# Reading a Protein Interface: A Minibinder Against a DNA End Protector Protein

The target is a DNA end protector protein, similar to gp2 of bacteriophage T4, a protein that shields the ends of the phage's DNA. The sequence used here may be only one domain of it.

Target sequence: MDSLKLVKNLIKTKSVEKGQILKPGNLVIFKYNPKDTSVKYDRTPLCLVLRKSKSYTLGINFHWCPIPMRKMLLNAIFRLNKKNIKENKPLDIDWYRIKPMLKKFGFFPIIRLYINSRIYRRAVKIPNENMKQIIETKTETFIGVSAEALYKKALRDSKVSSKSKK

The site is built from three helical stretches and a loop. Pro68, Met69, Met72, Leu73, Ala76 and Leu80 give the first stretch a nonpolar face, with Lys71 and Arg79 among them. The second runs from Arg97 to Phe105 and leads into the loop from Gly106 to Pro109. The third contributes Tyr151, Leu155, Ser158 and Lys159. The site is therefore greasy in the middle, with many positive charges around it.

The binder is an 88-residue minibinder.

Starting design: MLDFLDKDDLEFLKALFEDTDQPKKDMEYMLKQMANYAKEDKGDKDLYNFLKKLYKILKSGSRKDLIKFLEKALKEQEDFDDDFDDFD

The predicted pose of the binder on its target:
Amino acid sequence: MDSLKLVKNLIKTKSVEKGQILKPGNLVIFKYNPKDTSVKYDRTPLCLVLRKSKSYTLGINFHWCPIPMRKMLLNAIFRLNKKNIKENKPLDIDWYRIKPMLKKFGFFPIIRLYINSRIYRRAVKIPNENMKQIIETKTETFIGVSAEALYKKALRDSKVSSKSKK
Amino acid sequence: MLDFLDKDDLEFLKALFEDTDQPKKDMEYMLKQMANYAKEDKGDKDLYNFLKKLYKILKSGSRKDLIKFLEKALKEQEDFDDDFDDFD
Repeated sequence: MDSLKLVKNLIKTKSVEKGQILKPGNLVIFKYNPKDTSVKYDRTPLCLVLRKSKSYTLGINFHWCPIPMRKMLLNAIFRLNKKNIKENKPLDIDWYRIKPMLKKFGFFPIIRLYINSRIYRRAVKIPNENMKQIIETKTETFIGVSAEALYKKALRDSKVSSKSKK
Repeated sequence: MLDFLDKDDLEFLKALFEDTDQPKKDMEYMLKQMANYAKEDKGDKDLYNFLKKLYKILKSGSRKDLIKFLEKALKEQEDFDDDFDDFD
């Protein structure tokens, strides 16, 4: 089954209340209603959750990440989290440990903060066994713009820095 | 010994390139992006030069050569950390 067919099937059959699955170490597809309507490129994140609070979800939006970078990043996370992969448990991600490395090596521009009340009520957790295949789904399919273009935009935007990160 | 990188940084770098099914050109792309980020966003000349060295090792050699170099750097970092602990 190709990656697009798989993601469509998961959306159709595995949609659940978001609170059940928005946890650090889960890869989640959700719909988002951004505060700024000009930010249309963030309406369907493929989000590896890094941190969850009551009001906010912090994660890596793989749709803004070129596919080679996604595969390498996911592989690195898997190697650092061998125990949880087989059990379909959330990957063991310690935000405070991984943050300096993500910042140093160019992953910070694709880290997004999502306001929980603006995340649509239902979402889909990608099973661990499907993550490698699902991250190969082209961003253009969901957003109409390439991941390479969005990554470059994110780099430019990170230098100008938004005051509203909440 | 690399003052601008710790053990966790080197382990992360190694993990990015270890046991991937990616073509060599994609790994070269990744190293170029990381180096450009180090130069453009942080102005970190030492990190930039180190990442360019990794790029050259990969381009002229292989993933195995890159991993071997990173393992050597990790070994040197561990030896440095052990010496530091002896000064309690």

Its first helix, second helix and the loop between them make most of the contacts. Every structure and every binding effect below is computed; none has been measured.

Each variant is compared with the reference, the best design so far. Try to guess each outcome before reading on.

## 1. Changes at Phe4 and Met34

The first variant puts isoleucine in place of Phe4 and arginine in place of Met34. In the reference, the backbone of the binder's Phe4 hydrogen-bonds to the target's Lys104, while Met34, on the second helix, lies against the target's Phe105.

This is a far poorer predicted binder, so the reference stays. Ile4 loses the bond to Lys104. Arg34 still touches Phe105 and hydrogen-bonds to the backbone of Lys104. A likely factor is the positive charge Arg34 brings close to a lysine, though the two changes are not separated.

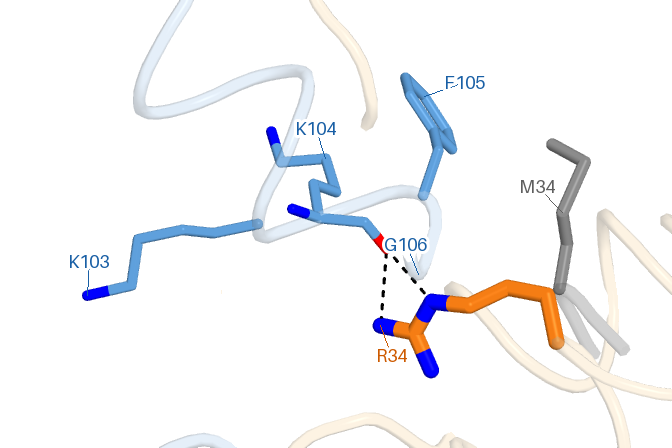
Arginine in place of Met34, near the target's Lys103, Lys104, Phe105 and Gly106; the old side chain is gray, the new one orange and the target's residues blue. These views use one predicted model apiece and draw its polar contacts as dashes; the text goes by what most predictions agree on, which may be fewer bonds.

## 2. Changes at Leu16 and Gln22

Here isoleucine stands in place of Leu16 and tyrosine in place of Gln22. Leu16, on the first helix, touches the target's Met72 and Ala76. Gln22, in the loop after that helix, hydrogen-bonds to the backbone of Pro68 and rests on Lys71 and Met72.

The prediction barely moves, and the reference is kept. Ile16 trades Ala76 for Phe107. Tyr22 bonds to the backbone of Lys71 instead and adds contact with Asn75. One nonpolar side chain replaces another at position 16, and tyrosine can both hydrogen-bond and pack, which probably explains the level result.

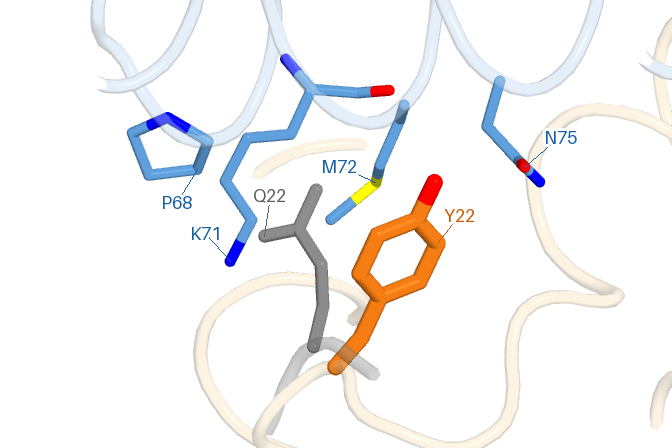
Tyrosine in place of Gln22, with the target's Pro68, Lys71, Met72 and Asn75.

## 3. Changes at Phe4 and Leu5

This variant has histidine in place of Phe4 and arginine in place of Leu5. Phe4 still offers its backbone bond to the target's Lys104, and its neighbor Leu5 covers Phe105.

The pair is expected to hurt binding, and the reference does not change. Neither new residue keeps a steady contact with the target. Elsewhere, the binder's Glu11 gains a salt bridge with Arg97, which evidently does not compensate. The likely cost is the lost contact at this end of the binder, but the two positions cannot be judged separately.

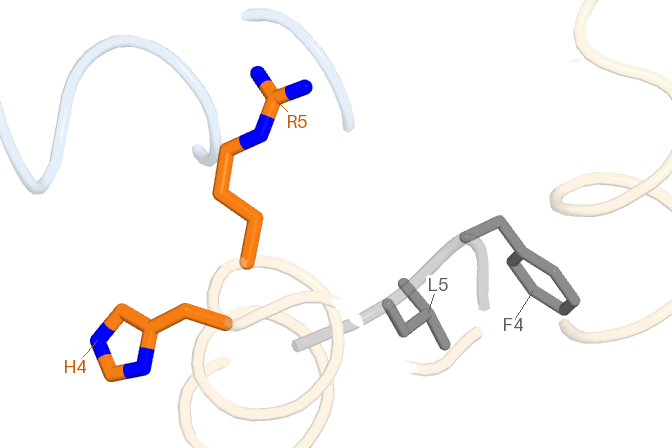
Arginine in place of Leu5 and histidine in place of Phe4, with no target residue close enough to be drawn.

## 4. Changes at Thr20 and Asp41

Valine goes in place of Thr20 and glutamine in place of Asp41. Thr20, in the loop between the first two helices, only grazes the target's Asn75. Asp41, late in the second helix, makes slight contact with Ser158 and Lys159.

The variant is a better predicted binder and becomes the new reference, carrying both changes. Gln41 hydrogen-bonds to the backbone of Leu155 and lies against Leu155 and Lys159. Val20 has no steady contact in this model. The gain plausibly comes from the neutral, polar glutamine finding a partner, although valine's share is untested.

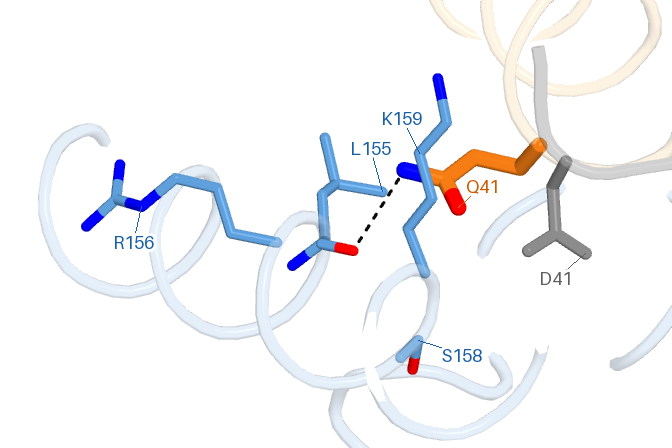
Glutamine in place of Asp41, near the target's Leu155, Arg156, Ser158 and Lys159.

## 5. Changes at Met30 and Tyr37

Two arginines arrive together, in place of Met30 and Tyr37. Both positions are on the second helix. Met30 sits among the target's Met69, Met72 and Phe107; Tyr37 leans on Gly106, Pro109 and Leu155.

This is a poorer predicted binder, and the reference stands. Yet Arg30 keeps its predecessor's contacts and adds hydrogen bonds to Tyr151 and to the backbone of Phe105 and Gly106. Arg37 bonds to Ser158 but loses Leu155. Extra hydrogen bonds do not guarantee a gain: burying charge against nonpolar side chains probably costs more than they return.

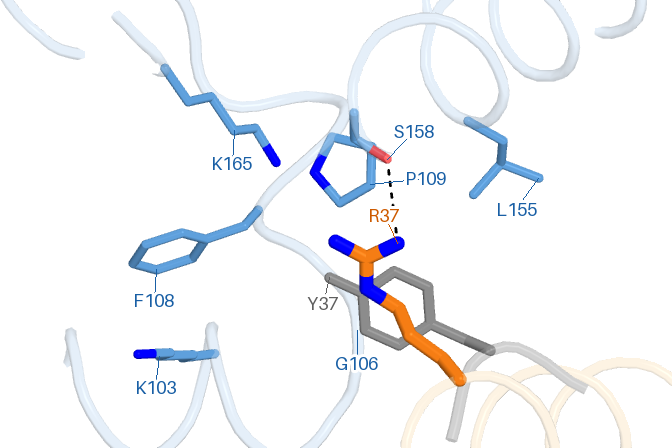
Arginine in place of Tyr37, with the target's Lys103, Gly106, Phe108, Pro109, Leu155, Ser158 and Lys165.

## 6. Changes at Tyr37 and Glu40

Position 37 is tested again, now with threonine in place of Tyr37, alongside aspartate in place of Glu40. Tyr37 has the same three neighbors as before, and Glu40 has only a slight contact with the target's Lys159.

Predicted binding is essentially unchanged, and the reference carries on. Thr37 keeps Gly106 and Leu155 but gives up Pro109. Asp40 touches Lys159 as lightly as glutamate did, which is unsurprising since the charge is the same. New contacts elsewhere, including a salt bridge from the binder's Asp19 to Lys71, may help offset the smaller side chain at 37.

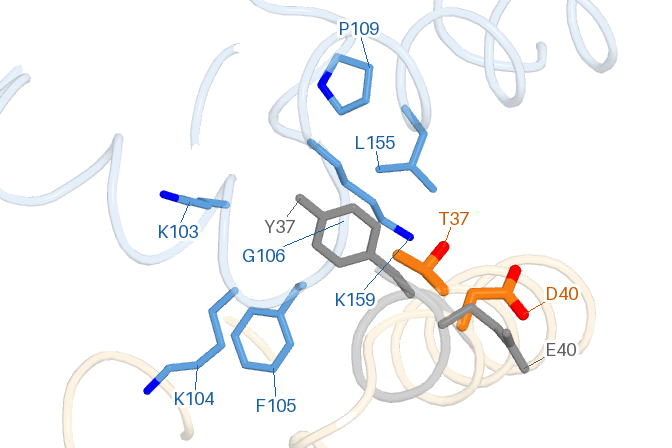
Threonine in place of Tyr37 and aspartate in place of Glu40, near the target's Lys103, Lys104, Phe105, Gly106, Pro109, Leu155 and Lys159.

## 7. Changes at Leu16 and Lys42

Methionine takes the place of Leu16 and leucine the place of Lys42. Leu16 touches the target's Met72 and Ala76. Lys42, near the end of the second helix, has little contact beyond a brush with Lys103.

Together the changes are expected to help, and both enter the new reference. Met16 holds its old neighbors and reaches Phe105 and Phe107 as well. Leu42 settles against Lys103 and Lys104. Removing a positive charge that faces two lysines is a reasonable explanation for part of the gain, with the added packing of Met16 another candidate.

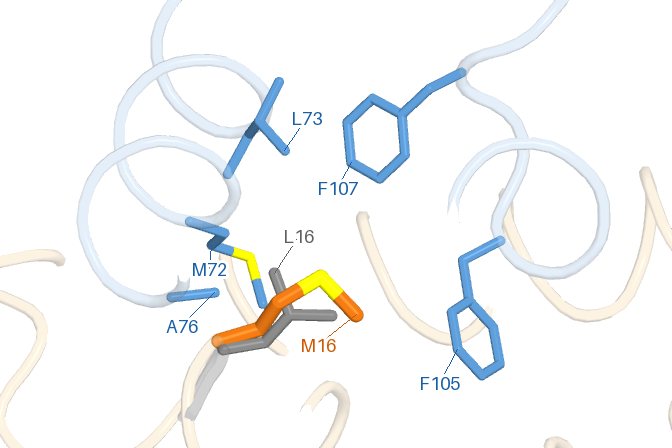
Methionine in place of Leu16, with the target's Met72, Leu73, Ala76, Phe105 and Phe107.

## 8. Changes at Ala15, Asp19, Met27 and Gln33

Four changes come at once: phenylalanine in place of Ala15, glycine in place of Asp19, glutamine in place of Met27 and valine in place of Gln33. Ala15 lies against the target's Ala76 and Arg79, and its backbone bonds to Asn75. Asp19 forms a salt bridge with Arg79. Met27 and Gln33 have no steady contact.

The result is a better predicted binder, and all four changes are carried forward. Phe15 keeps Ala15's contacts and adds Leu80; Val33 meets Tyr151. Gln27 still touches nothing. The salt bridge from Asp19 is gone, but the binder's Glu18 still pairs with Arg79. Added nonpolar contact is the likeliest source of the gain, though no single change can claim it.

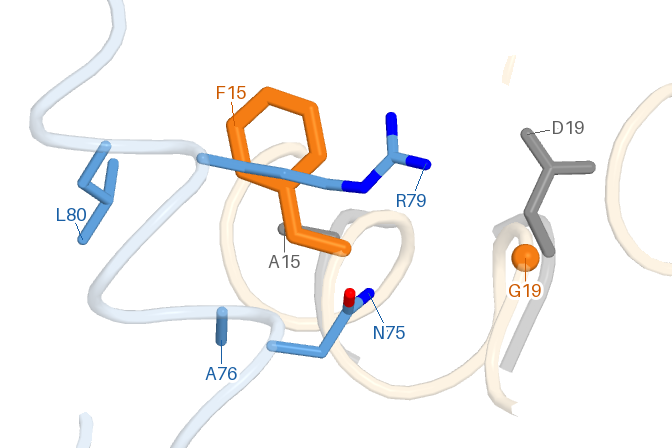
Phenylalanine in place of Ala15 and glycine in place of Asp19, near the target's Asn75, Ala76, Arg79 and Leu80.

## 9. Changes at Asp26 and Tyr37

Glutamate replaces Asp26 and phenylalanine replaces Tyr37. Asp26, early in the second helix, touches the target's Pro68. Tyr37 remains beside Gly106, Pro109 and Leu155.

Binding is predicted to be far poorer, so the reference is untouched. Glu26 keeps Pro68 and even gains a salt bridge with Lys71. Phe37 exchanges Pro109 for Lys104. The contacts do not explain so large a drop.

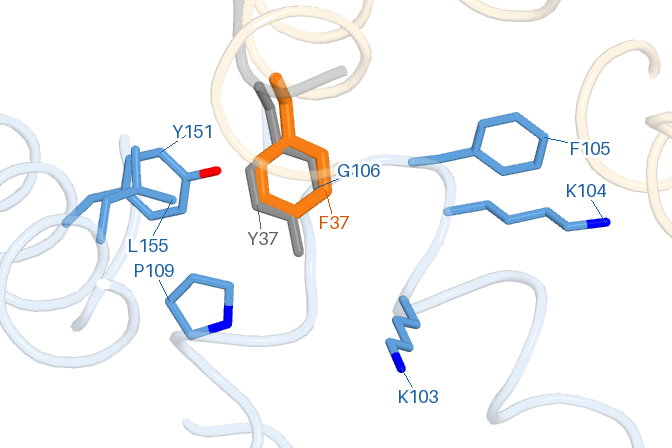
Phenylalanine in place of Tyr37, with the target's Lys103, Lys104, Phe105, Gly106, Pro109, Tyr151 and Leu155.

## 10. Changes at Leu13, Met34, Tyr37 and Glu40

This variant has tryptophan in place of Leu13, tryptophan in place of Met34, isoleucine in place of Tyr37 and aspartate in place of Glu40. Leu13 and Met34 both touch the target's Phe105, Tyr37 holds its usual place, and Glu40 grazes Lys159.

The combination is expected to hurt badly; the reference holds. The model finds no placement it can trust, so new contacts cannot be read. Two bulky tryptophans competing for space around Phe105 may be part of the trouble.

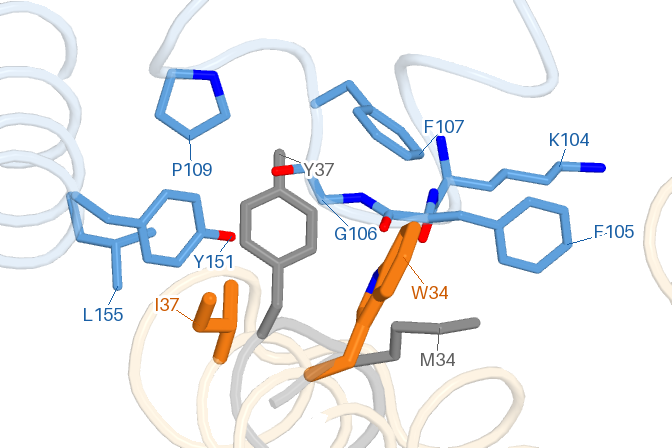
Isoleucine in place of Tyr37 and tryptophan in place of Met34, laid onto the earlier design's pose, near the target's Lys104, Phe105, Gly106, Phe107, Pro109, Tyr151 and Leu155.

## 11. Changes at Tyr37 and Asp44

Phenylalanine again takes the place of Tyr37, this time with glutamate in place of Asp44. Tyr37's neighbors are as before, and Asp44, in the loop after the second helix, has no steady contact.

This too is a far poorer predicted binder, and it is set aside. Phe37 touches Lys104, Phe105, Gly106, Phe108 and Leu155, more residues than tyrosine does, and Glu44 touches none. The binder's Phe12 loses Ala76 and Leu80. Phenylalanine lacks tyrosine's hydroxyl, but the contacts do not show why that should matter so much.

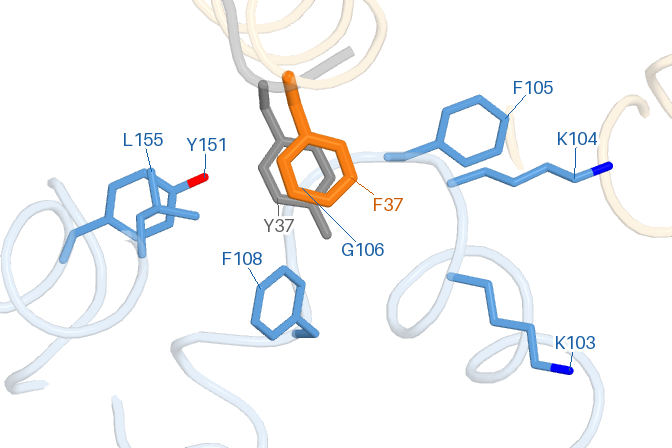
Phenylalanine in place of Tyr37, with the target's Lys103, Lys104, Phe105, Gly106, Phe108, Tyr151 and Leu155.

## 12. Changes at Leu5, Glu18, Asp21 and Glu40

Now arginine stands in place of Leu5 and of Glu18, alanine in place of Asp21 and methionine in place of Glu40. Leu5 covers the target's Phe105. Glu18 has a salt bridge with Arg79 and backbone bonds to Asn75 and Arg79. Asp21's backbone bonds to Lys71, and Glu40 grazes Lys159.

A much weaker binder is predicted, and the reference remains. No reliable pose emerges. Reversing the charge opposite Arg79, so that attraction becomes repulsion, is a likely contributor among the four.

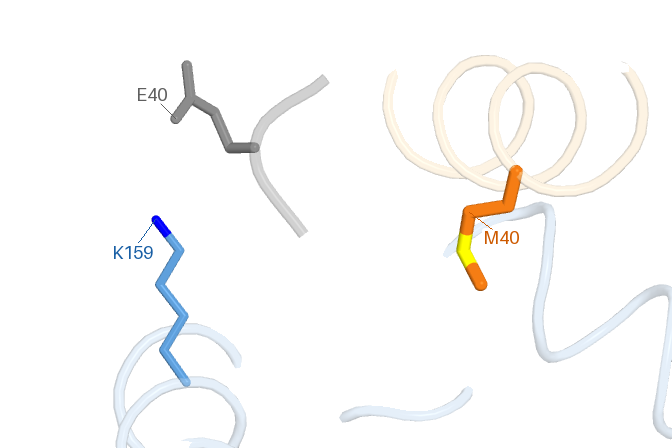
Methionine in place of Glu40, laid onto the earlier design's pose, near the target's Lys159.

## 13. Changes at Met30 and Asp65

Valine goes in place of Met30 and alanine in place of Asp65. Met30 contacts the target's Pro68, Met69 and Met72. Asp65, on the fourth helix, has no steady contact.

There is next to no predicted difference, and the reference is retained. Val30 keeps all three contacts, and Ala65 remains clear of the target. One nonpolar side chain standing in for another probably accounts for the calm result.

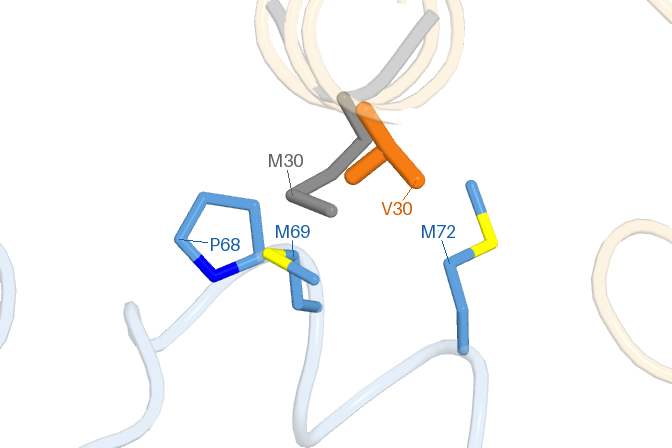
Valine in place of Met30, with the target's Pro68, Met69 and Met72.

## 14. Changes at Val33 and Leu42

Tryptophan replaces both Val33 and Leu42. Val33 touches the target's Tyr151, and Leu42 lies on Lys104.

The variant is expected to bind far less well, leaving the reference in place. On paper the contacts look rich: Trp33 meets Pro66, Met69, Ala154 and Leu155 and bonds to the backbone of Gly106, while Trp42 touches Lys103 and bonds to the backbone of Lys104. Meanwhile, the binder's Phe12 loses Ala76, Leu80 and Ile98. The bulk of the tryptophans may disturb packing elsewhere.

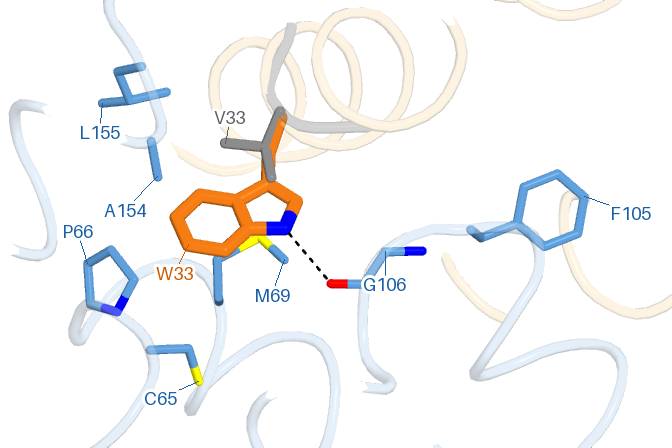
Tryptophan in place of Val33, near the target's Cys65, Pro66, Met69, Phe105, Gly106, Ala154 and Leu155.

## 15. Changes at Leu5, Phe15, Phe17 and Leu42

The four changes are valine in place of Leu5, tyrosine in place of Phe15, arginine in place of Phe17 and isoleucine in place of Leu42. Leu5 covers the target's Phe105; Phe15 sits against Ala76, Arg79 and Leu80; Phe17 touches Met72; Leu42 lies on Lys104.

Predicted binding falls sharply, and the reference survives. The model again offers no dependable pose. Arg17 would set a charge beside nonpolar Met72, a plausible problem, but the other three changes cannot be cleared.

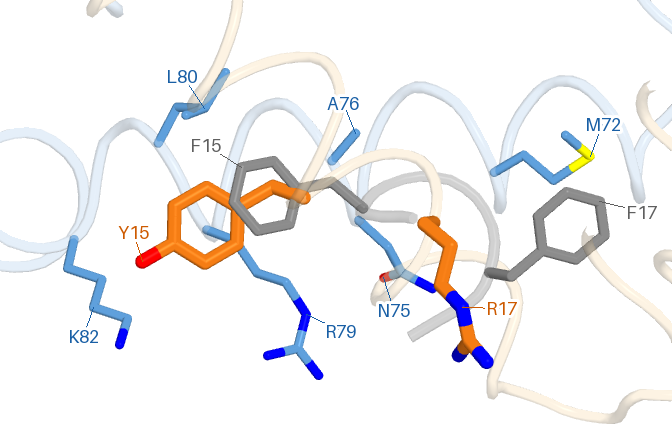
Tyrosine in place of Phe15 and arginine in place of Phe17, with the target's Met72, Asn75, Ala76, Arg79, Leu80 and Lys82.

## 16. Changes at Gln22 and Leu47

Leucine goes in place of Gln22 and tyrosine in place of Leu47. Gln22 rests on the target's Pro68 and Met72. Leu47, on the third helix, makes only light contact with Lys104 and Phe105.

This is a far poorer predicted binder, so the reference keeps its place. Leu22 touches Lys71 and Met72, Tyr47 touches nothing steadily, and the whole binder shifts. Phe4 loses its backbone bond to Lys104, and Phe12 loses Leu80 and Phe105. The shift probably matters more than any local contact, but which change causes it is unclear.

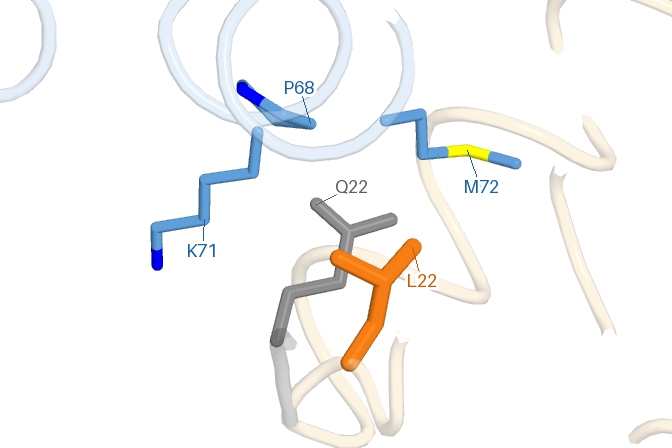
Leucine in place of Gln22, with the target's Pro68, Lys71 and Met72.

## The overall best design

The best design is the reference formed at the eighth variant. It carries Phe15, Met16, Gly19, Val20, Gln27, Val33, Gln41 and Leu42, and is a far better predicted binder than the starting design.

Final design: MLDFLDKDDLEFLKFMFEGVDQPKKDQEYMLKVMANYAKEQLGDKDLYNFLKKLYKILKSGSRKDLIKFLEKALKEQEDFDDDFDDFD

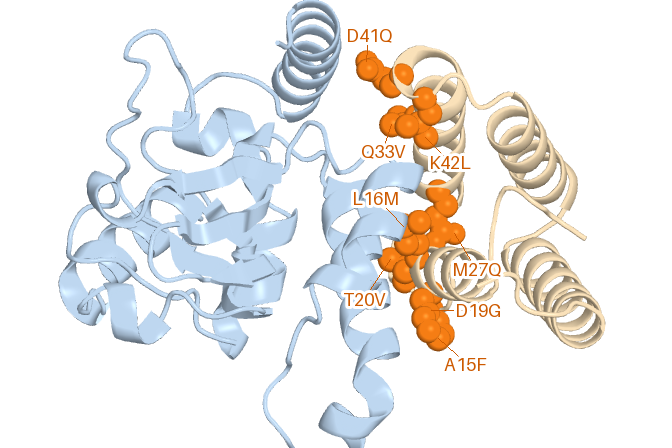
The whole final complex, with the target pale blue, the binder pale orange and the side chains that differ from the start shown as orange spheres.

## What this target wants from a binder

The predictions favor a nonpolar core on the binder's first helix. Phe12, Leu13, Phe15 and Met16 cover the target's Ala76, Leu80, Phe105 and nearby residues. Position 16 tolerates isoleucine, while methionine appears in a winning pair.

On the second helix, Met30 and Met34 also call for nonpolar side chains. Valine serves about as well at 30, whereas arginine appears only in losing variants at either position. Val33 and Leu42 favor modest nonpolar side chains; tryptophan at both together is expected to hurt. Tyr37 is best kept: threonine holds level in its pair, but phenylalanine falls far behind in two different pairs, for reasons the contacts leave open. Gln41 suits the exposed backbone at Leu155.

At the edges, the binder's acids suit the target's positive charges: Asp9 pairs with Lys104, Glu11 with Arg97 and Glu18 with Arg79. Phe4 and Leu5 also merit keeping, since every variant that changes either one loses, though always in company with another change.

What to avoid is added positive charge and excess bulk. Every variant that introduces arginine or tryptophan is a poorer predicted binder. Because changes arrive together, these are leanings to test one at a time, not settled rules.